Researcher: The target is an acyl-CoA thioesterase from an unclassified Ruegeria, possibly just one domain of it.

Target sequence: MNEQKFRISKHYEPIKATDLRGYGVPEPWNFGVGFRATFGDLDAQNHVSNVKCLRWIEAFRMAYLRAYGWPEYATPGANLMVIRRFQIDYLKPVHLDDDVIVTGRTVQVGRSSCTMEYAIWGNGQIATASAVLVFLDQHGTKSDLPGTLRPLMIEWDGAQPR

Starting nanobody, numbered sequentially along the chain: QVQLQESGGGLVQTGGSLRLSCKASGRWSDIILLAWSRQAPGKQREFVASIIAKSGNTYYSGSVKGRFTVSRDNAKETVYLQMNDLKPEDSAVYYCAALPPLFYSESRRVKDYWGRGTQVTVSS

The predicted pose of the binder on its target:
């Protein structure tokens, strides 16, 4: 008898904290996005490629930045966000047709940078990650965090100012 | 739905002061963040200042910190931006926004809730 698969009802759109609790995602994760593994995501060993986790986190981050008060992110002429450092630990494999949730939060904010943590969830934690994001103007010079990112990262995620 | 009306812009000389107002009508008690942004011709809209409705915590961009002060009056449902020591670089259209809680509107974006703006022109 097969174990009940981890399933979510909606994919590729934001998931609020109360729904995350219903999926078994604990505090302090309050913002997530769900995904489904497809055939094109598999590597030569018939597991979801480790690279796909990075793509899921990137897609999550776009939704996060726009929801946290930078709706202009990734539009023509907008200021830039670049990844200075990225680290990921892979804890469990992902297989074809699995559902996952990516969650993320900002843990520290500086003037022109922030540190985010991520987790990927299925039947328990699949992966954990962290990144240092740097914000630049259109000339490539470090800038303040765009829009309302800073106040909302502090207020919604509890990010620590540096 | 929150309706936003900015006022108080105008022409001022370098070193002068202006006070901008933004009347937020509608669901004031649902607002969690009140913010000001600005956009100069040929430039991107940039964050200026914000105040968290419940805590009163304020946040400022580096370019205005020490010169601008954001505040609010809950009885008048109004947010203010006091702008002192104005410089030609401060010339822009100033916009206000009022943000509800996360997930209040599934398609809502901060950009979609900015007001029509008020022009500030600082002459040298």
């Amino acid at each position: 008898m097969n174990e009940q698969k981890f399933r979510i009802s909606k994919h590729y759109e934001p998931i609020k904290a109360t729904d995350l609790r219903g999926y078994g995602v604990p505090e302090p994760w309050n913002f997530g996005v769900g995904f489904r593994a497809t055939f094109g995501d598999l590597d030569a060993q018939n597991h979801v490629s480790n690279v796909k986790c990075l793509r899921w986190i990137e897609a999550f981050r776009m939704a996060y930045l726009r929801a946290y008060g930078w709706p202009e992110y990734a539009t023509p002429g907008a200021n830039l966000m670049v990844i200075r450092r990225f680290q990921i630990d892979y804890l469990k494999p992902v297989h074809l047709d699995d559902d996952v949730i990516v969650t993320g939060r900002t843990v520290q904010v500086g003037r022109s940078s922030c540190t985010m943590e991520y987790a990927i969830w299925g039947n328990g934690q699949i992966a954990t990650a962290s990144a240092v994001l740097v914000f630049l103007d259109q000339h490539g010079t470090k800038s303040d965090l765009p829009g309302t990112l800073r106040p909302l990262m502090i207020e919604w995620d509890g990010a620590q100012p540096r | 739905q929150v309706q936003l009306q900015e006022s108080g812009g105008g022409l001022v000389q370098t070193g002068g002061s202006l006070r901008l107002s933004c009347k937020a009508s509608g669901r004031w008690s649902d607002i969690i963040l009140l913010a000001w942004s600005r956009q100069a011709p040929g430039k991107q809209r940039e964050f200026v200042a914000s105040i968290i409705a419940k805590s009163g915590n304020t946040y400022y961009s580096g370019s205005v910190k020490g010169r601008f002060t954001v505040s609010r009056d809950n009885a008048k449902e109004t947010v203010y931006l006091q702008m002192n020591d104005l410089k030609p670089e401060d010339s822009a259209v100033y916009y206000c926004a009022a943000l509800p809680p996360l997930f209040y509107s599934e398609s809502r974006r901060v950009k979609d809730y900015w007001g029509r703006g008020t022009q500030v022109t600082v002459s040298s």

Modeller: All structures and effects here come from comparing computed models of the interface, and none is measured.

Researcher: The first candidate is L102Y, in the binder's CDR3. The leucine rests against the target's F31 and W156.

Modeller: Predicted affinity decreases, so the starting design stays the running best. The tyrosine finds no lasting contact, the nanobody repositions, and its F103 loses the target's I15 and K16. The ring may be too bulky here.

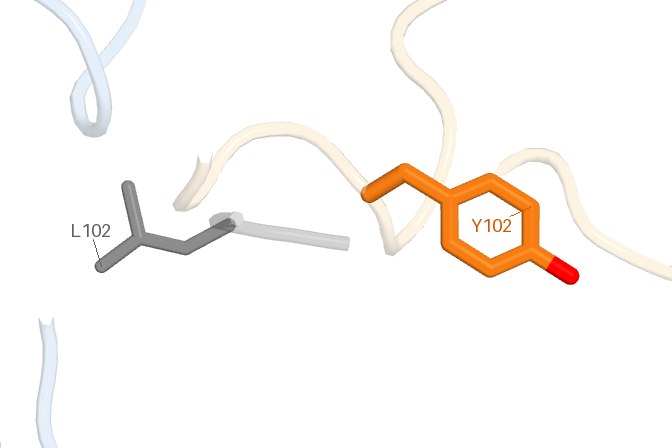
L102Y, with the old binder overlaid on the new pose, the old side chain gray and the new one orange; target residues, blue in these close-ups, are too distant to appear. Here and below, any dashes link polar atoms that lie close in one sampled model; only those that persist from model to model count as bonds in the text.

Researcher: What about I32V in CDR1 with D112I in CDR3? I32 touches the target's W156, while D112 has no regular partner.

Modeller: The pair is expected to help and becomes the running best. V32 keeps W156, I112 reaches the target's P71, and the binder's L102 gains A67. Offering the proline a nonpolar neighbor plausibly contributes, though neither edit is isolated.

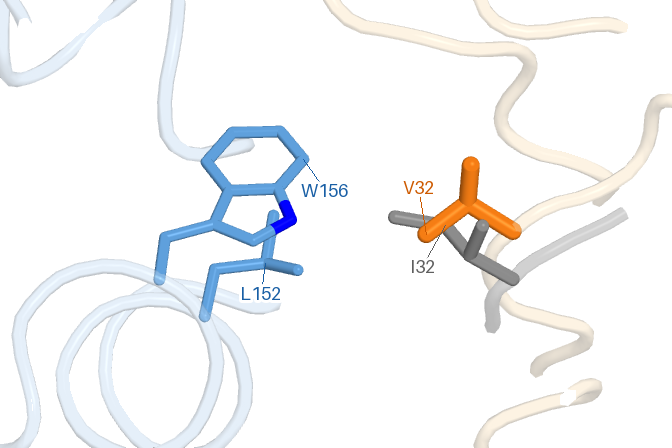
I32V with target residues L152 and W156.

Researcher: Next is V110Q in CDR3, where the valine now lies against the target's helical A67.

Modeller: It outperforms in silico and is carried forward. Glutamine keeps A67, while the binder's L99 loosens from L152 and W156. The contacts don't explain the gain.

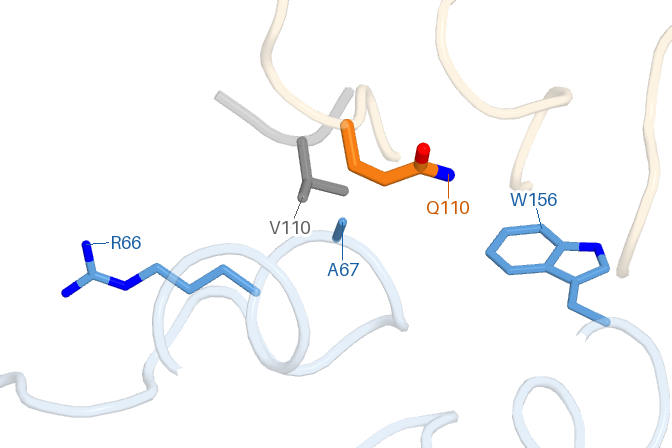
V110Q with target residues R66, A67 and W156.

Researcher: And F103D? This CDR3 phenylalanine nestles among the target's loop residues P14, I15, K16 and F31.

Modeller: That is predicted to bind more weakly than the running best. Aspartate holds none of them, and the binder resettles with its Y104 against P14 and I15. A small charged group probably cannot replace a ring on this largely nonpolar patch.

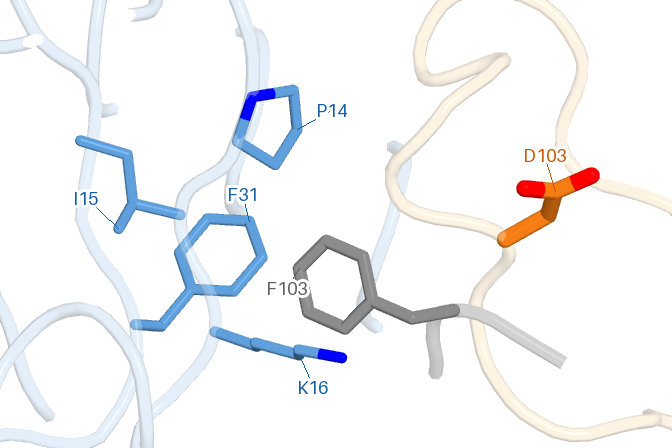
F103D with target residues P14, I15, K16 and F31.

Researcher: Suppose F103V comes with I52M, N57G and Y59G in CDR2. F103 occupies that same patch. On the target's helix, I52 touches E155, N57 hydrogen-bonds to it, and Y59 does too while covering P151 and I154.

Modeller: Predicted affinity decreases sharply, and the edits are dropped. No reliable binding arrangement emerges. Removing aromatic rings from separate patches may be too much, but the blame cannot be divided.

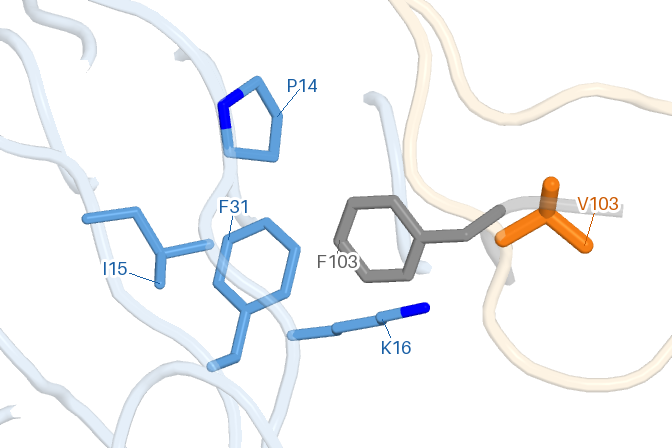
F103V with target residues P14, I15, K16 and F31.

Researcher: How about Y104G and Q110V in CDR3? Y104 has no consistent target contact, and Q110 meets A67.

Modeller: This candidate underperforms the running best in silico. G104 makes no lasting contact either, V110 touches R66 and A67, and the backbone hydrogen bond from the binder's G62 to the target's D144 disappears. Glycine might loosen the loop, and valine undoes an earlier gain.

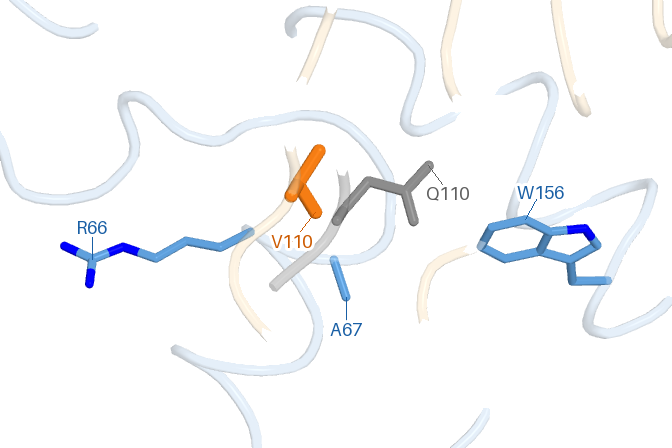
Q110V with target residues R66, A67 and W156.

Researcher: Then take Q110V, again at the A67 contact, with D30S in CDR1, where the aspartate has no stable partner on the target.

Modeller: These edits are expected to hurt and are not kept. S30 stays unengaged and V110 retains A67. That fits a preference for glutamine at 110, although D30S could contribute.

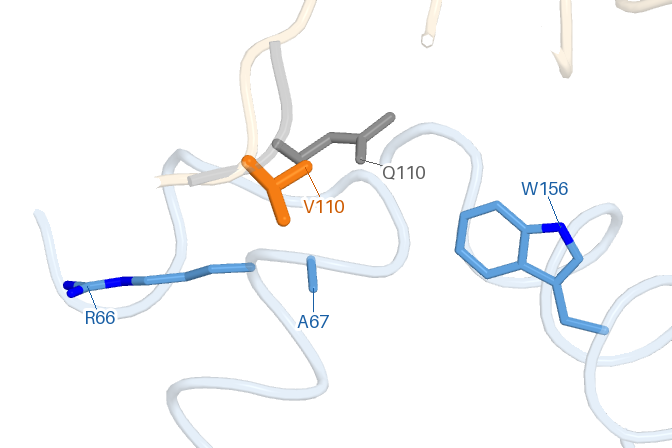
Q110V with target residues R66, A67 and W156.

Researcher: Another candidate combines S55V and Y59D in CDR2 with L99S and R108I in CDR3. S55 grazes the target's E155, Y59 spans P151, I154 and E155, L99 brushes T148 and L152, and R108 forms a salt bridge with E13.

Modeller: It is predicted to bind much more weakly, leaving the running best unchanged. The binder reorients, with D59 salt-bridged to R150, V55 disengaged, S99 against L152 and I108 against E13. The new charge pair apparently cannot offset the combined loss of the ring and the old salt bridge.

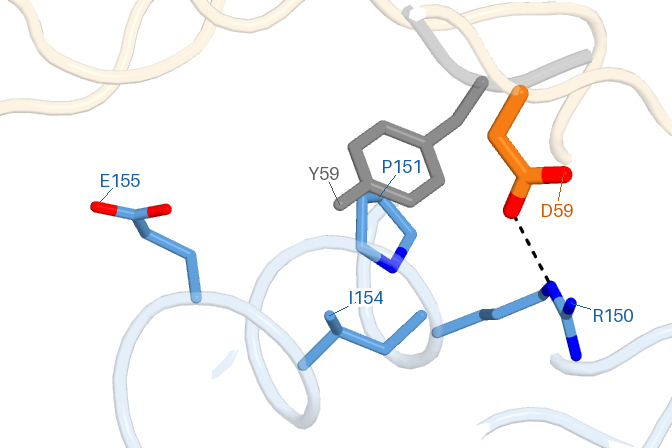
Y59D with target residues R150, P151, I154 and E155.

Researcher: What happens with Y59R and F103W? The tyrosine lies along the target's helix at P151, I154 and E155, and the phenylalanine sits between P14, I15, K16 and F31.

Modeller: They underperform badly in silico and are discarded. The prediction yields no trustworthy placement. Arginine may cover the helix poorly, or tryptophan may be too large for its site.

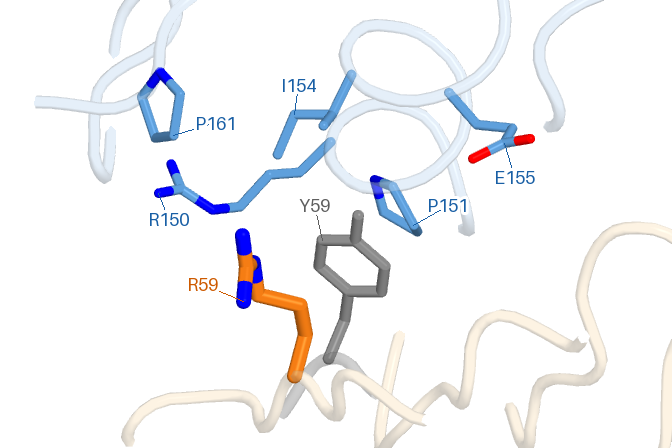
Y59R with target residues R150, P151, I154, E155 and P161.

Researcher: Now L102V alone. In the running best, this leucine contacts the target's F31, A67 and W156.

Modeller: Predicted affinity decreases steeply, so leucine stays. Valine keeps F31 and A67 and picks up P14, but lets go of W156. It seems too short to span the site.

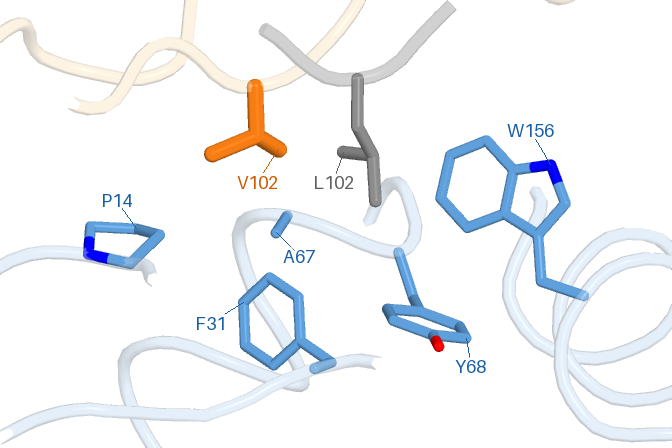
L102V with target residues P14, F31, A67, Y68 and W156.

Researcher: And L102I, putting an isomer among the same F31, A67 and W156?

Modeller: It is expected to hurt relative to the running best. Isoleucine holds F31 and W156 but misses A67. Since the size is unchanged, branching closer to the backbone probably spoils the fit.

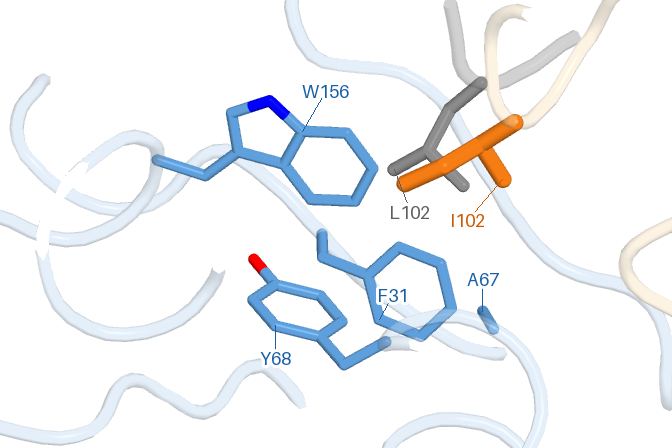
L102I with target residues F31, A67, Y68 and W156.

Researcher: What of L102T, at that same junction of F31, A67 and W156?

Modeller: The threonine version is predicted to bind far more weakly and is set aside. It loses F31 and only skims A67 and W156. A short, polar side chain seems ill suited to these nonpolar neighbors.

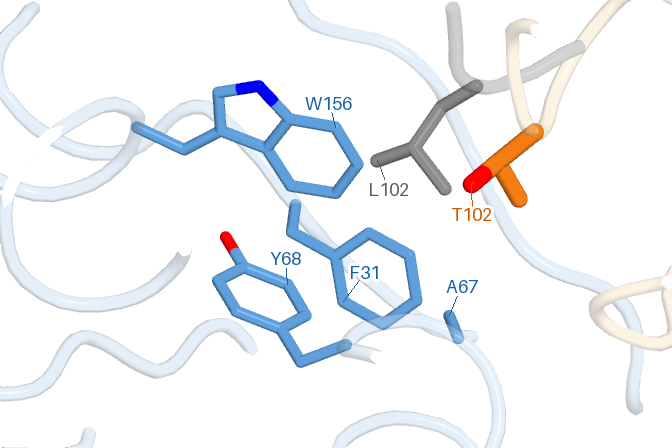
L102T with target residues F31, A67, Y68 and W156.

Researcher: Consider N57K with F103D. N57 hydrogen-bonds to the target's E155, and F103 covers P14, I15, K16 and F31.

Modeller: Predicted affinity decreases greatly, and neither edit is retained. K57 forms a salt bridge with E155, but the binder's Y59 no longer nestles against that glutamate, and D103 leaves its patch empty. The bridge evidently fails to make up for the missing ring.

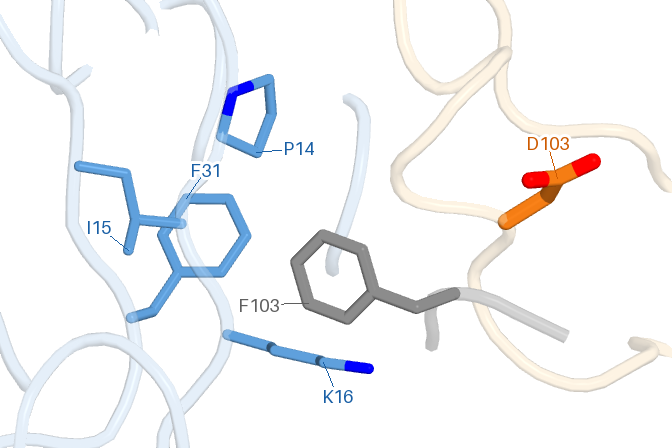
F103D with target residues P14, I15, K16 and F31.

Researcher: How does F103D fare with Q110V, changing the contacts with that loop patch and with the target's A67?

Modeller: It underperforms the running best by a wide margin in silico. D103 is unengaged, V110 keeps A67, and the binder's L102 loses W156. The drop is larger than with F103D alone, which again suggests that glutamine suits position 110.

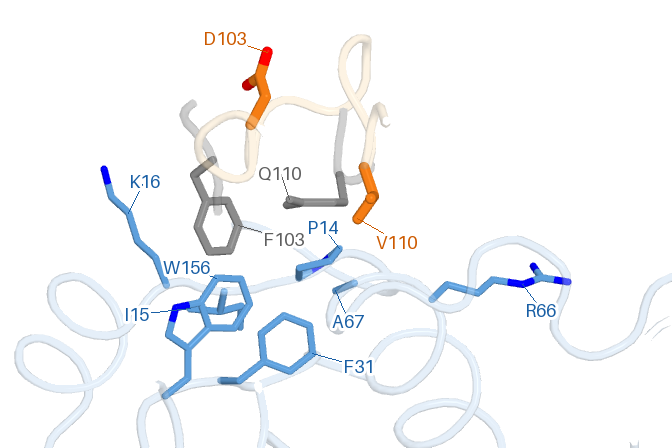
F103D and Q110V with target residues P14, I15, K16, F31, R66, A67 and W156.

Researcher: Next come I52T and Y59F in CDR2. I52 leans on the target's E155, while Y59 hydrogen-bonds to it and covers P151 and I154.

Modeller: Together they are expected to hurt substantially, so the running best stands. F59 lies on R150, P151 and I154 but has no hydroxyl to offer E155. T52 hardly reaches that glutamate, and the binder's N57 loses its bond to it. Giving up so much of the hold on E155, with nothing in its place, may be the cost.

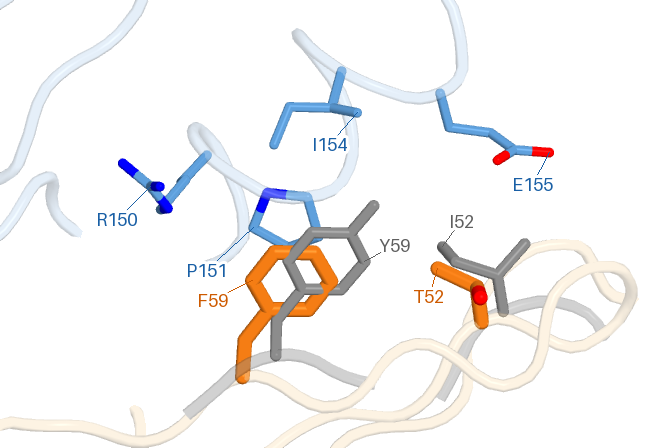
Y59F and I52T with target residues R150, P151, I154 and E155.

Researcher: What about L33V in CDR1, S50N and N57D in CDR2, and L99V in CDR3? L33 contacts the target's T148, P151 and L152. S50 just reaches P151, N57 hydrogen-bonds to E155, and L99 lightly touches T148 and L152.

Modeller: This candidate is predicted to bind more tightly and becomes the running best. V33 keeps the leucine's partners and V99 settles against T148. N50 touches T148 and P151 and hydrogen-bonds to the backbone of G147. D57 disengages and Y59 loses its bond to E155, but the binder's K54 now forms a salt bridge there. The new polar contacts may outweigh those lost, though no edit can claim sole credit.

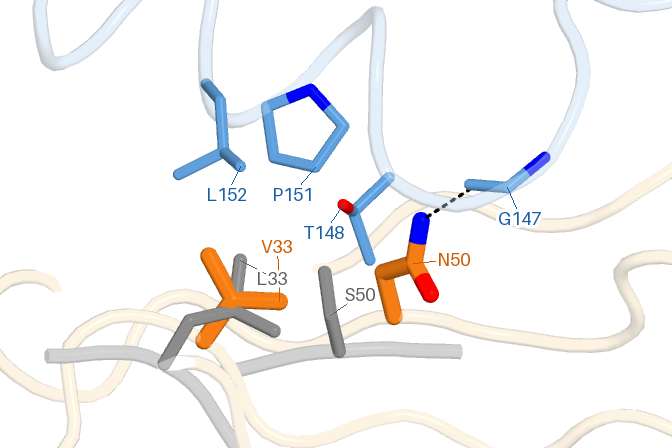
L33V and S50N with target residues G147, T148, P151 and L152.

Researcher: On that design, what does F103Y do? The phenylalanine still sits among the target's P14, I15, K16 and F31.

Modeller: Predicted affinity decreases markedly, so phenylalanine stays. Tyrosine keeps no firm contact, the binder's V32 leaves W156, and the bridge from K54 to E155 breaks. The patch may lack room or a partner for the added hydroxyl.

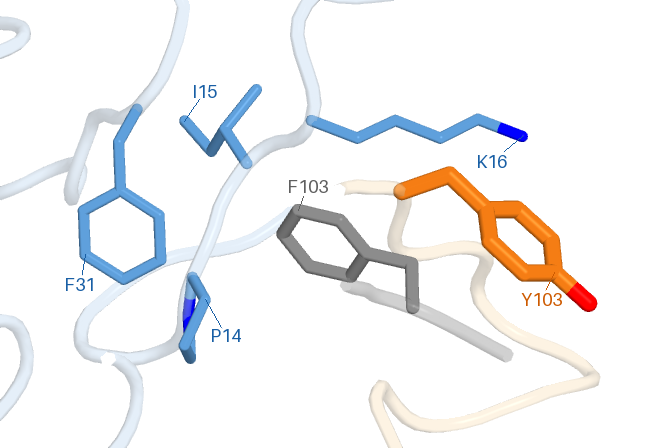
F103Y with target residues P14, I15, K16 and F31.

Researcher: And N50S with R109Q? N50 bonds to the target's G147 backbone and touches T148 and P151, while R109 in CDR3 has no persistent contact.

Modeller: The pair underperforms in silico and is not adopted. S50 retains only P151, Q109 remains unengaged, and K54 loses its bridge to E155. Serine is probably too short to reach G147, although R109Q may share the blame.

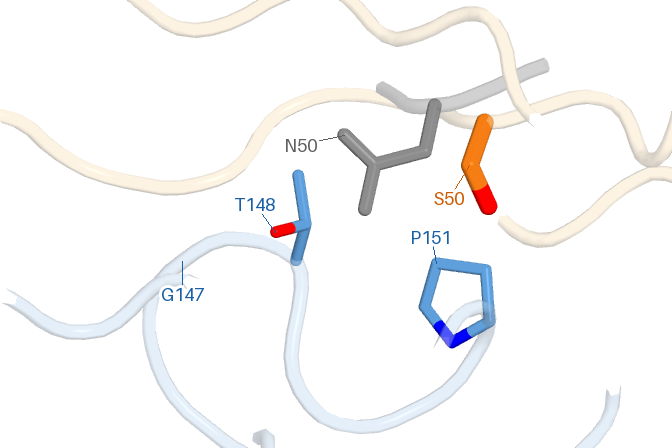
N50S with target residues G147, T148 and P151.

Researcher: Which design is best overall?

Modeller: The one carrying I32V, L33V, S50N, N57D, L99V, V110Q and D112I. It is predicted to bind much more tightly than the start, with a confidently modelled interface.

Final sequence: QVQLQESGGGLVQTGGSLRLSCKASGRWSDIVVLAWSRQAPGKQREFVANIIAKSGDTYYSGSVKGRFTVSRDNAKETVYLQMNDLKPEDSAVYYCAAVPPLFYSESRRQKIYWGRGTQVTVSS

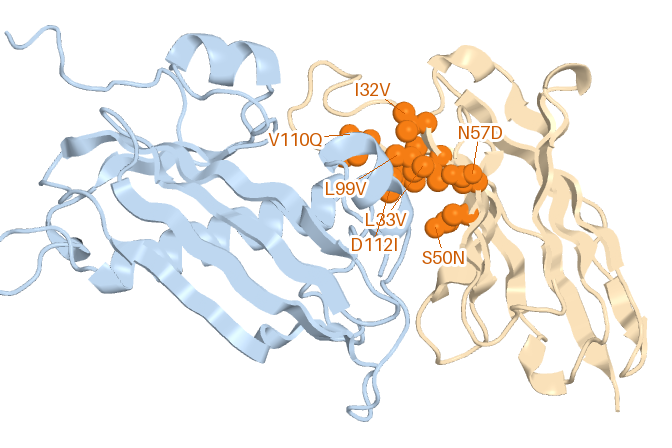
The whole final complex, with the target pale blue, the binder pale orange and side chains that differ from the start as orange spheres.

Researcher: What does this target want from a binder?

Modeller: The predictions favor closely fitted nonpolar side chains in CDR3: leucine at 102 against the target's F31 and W156, and phenylalanine at 103 among P14, I15, K16 and F31. Glutamine is preferred to valine at 110, beside A67.

Along the target's helix, they favor keeping the binder's Y59 over R150, P151 and I154 and I52 at P151, with a polar partner such as K54 for E155. Asparagine at 50 can reach the G147 backbone. Small nonpolar residues at 32, 33, 99 and 112 meet W156, L152, T148 and P71 respectively, though these edits are supported only in combination. The binder's framework adds hydrogen bonds from Q44 to the P76 backbone and from the G62 backbone to D144.

The predictions argue against changing the size or branching at 102, adding a charge or hydroxyl at 103, and trading away an aromatic contact, even when a new salt bridge comes with the trade.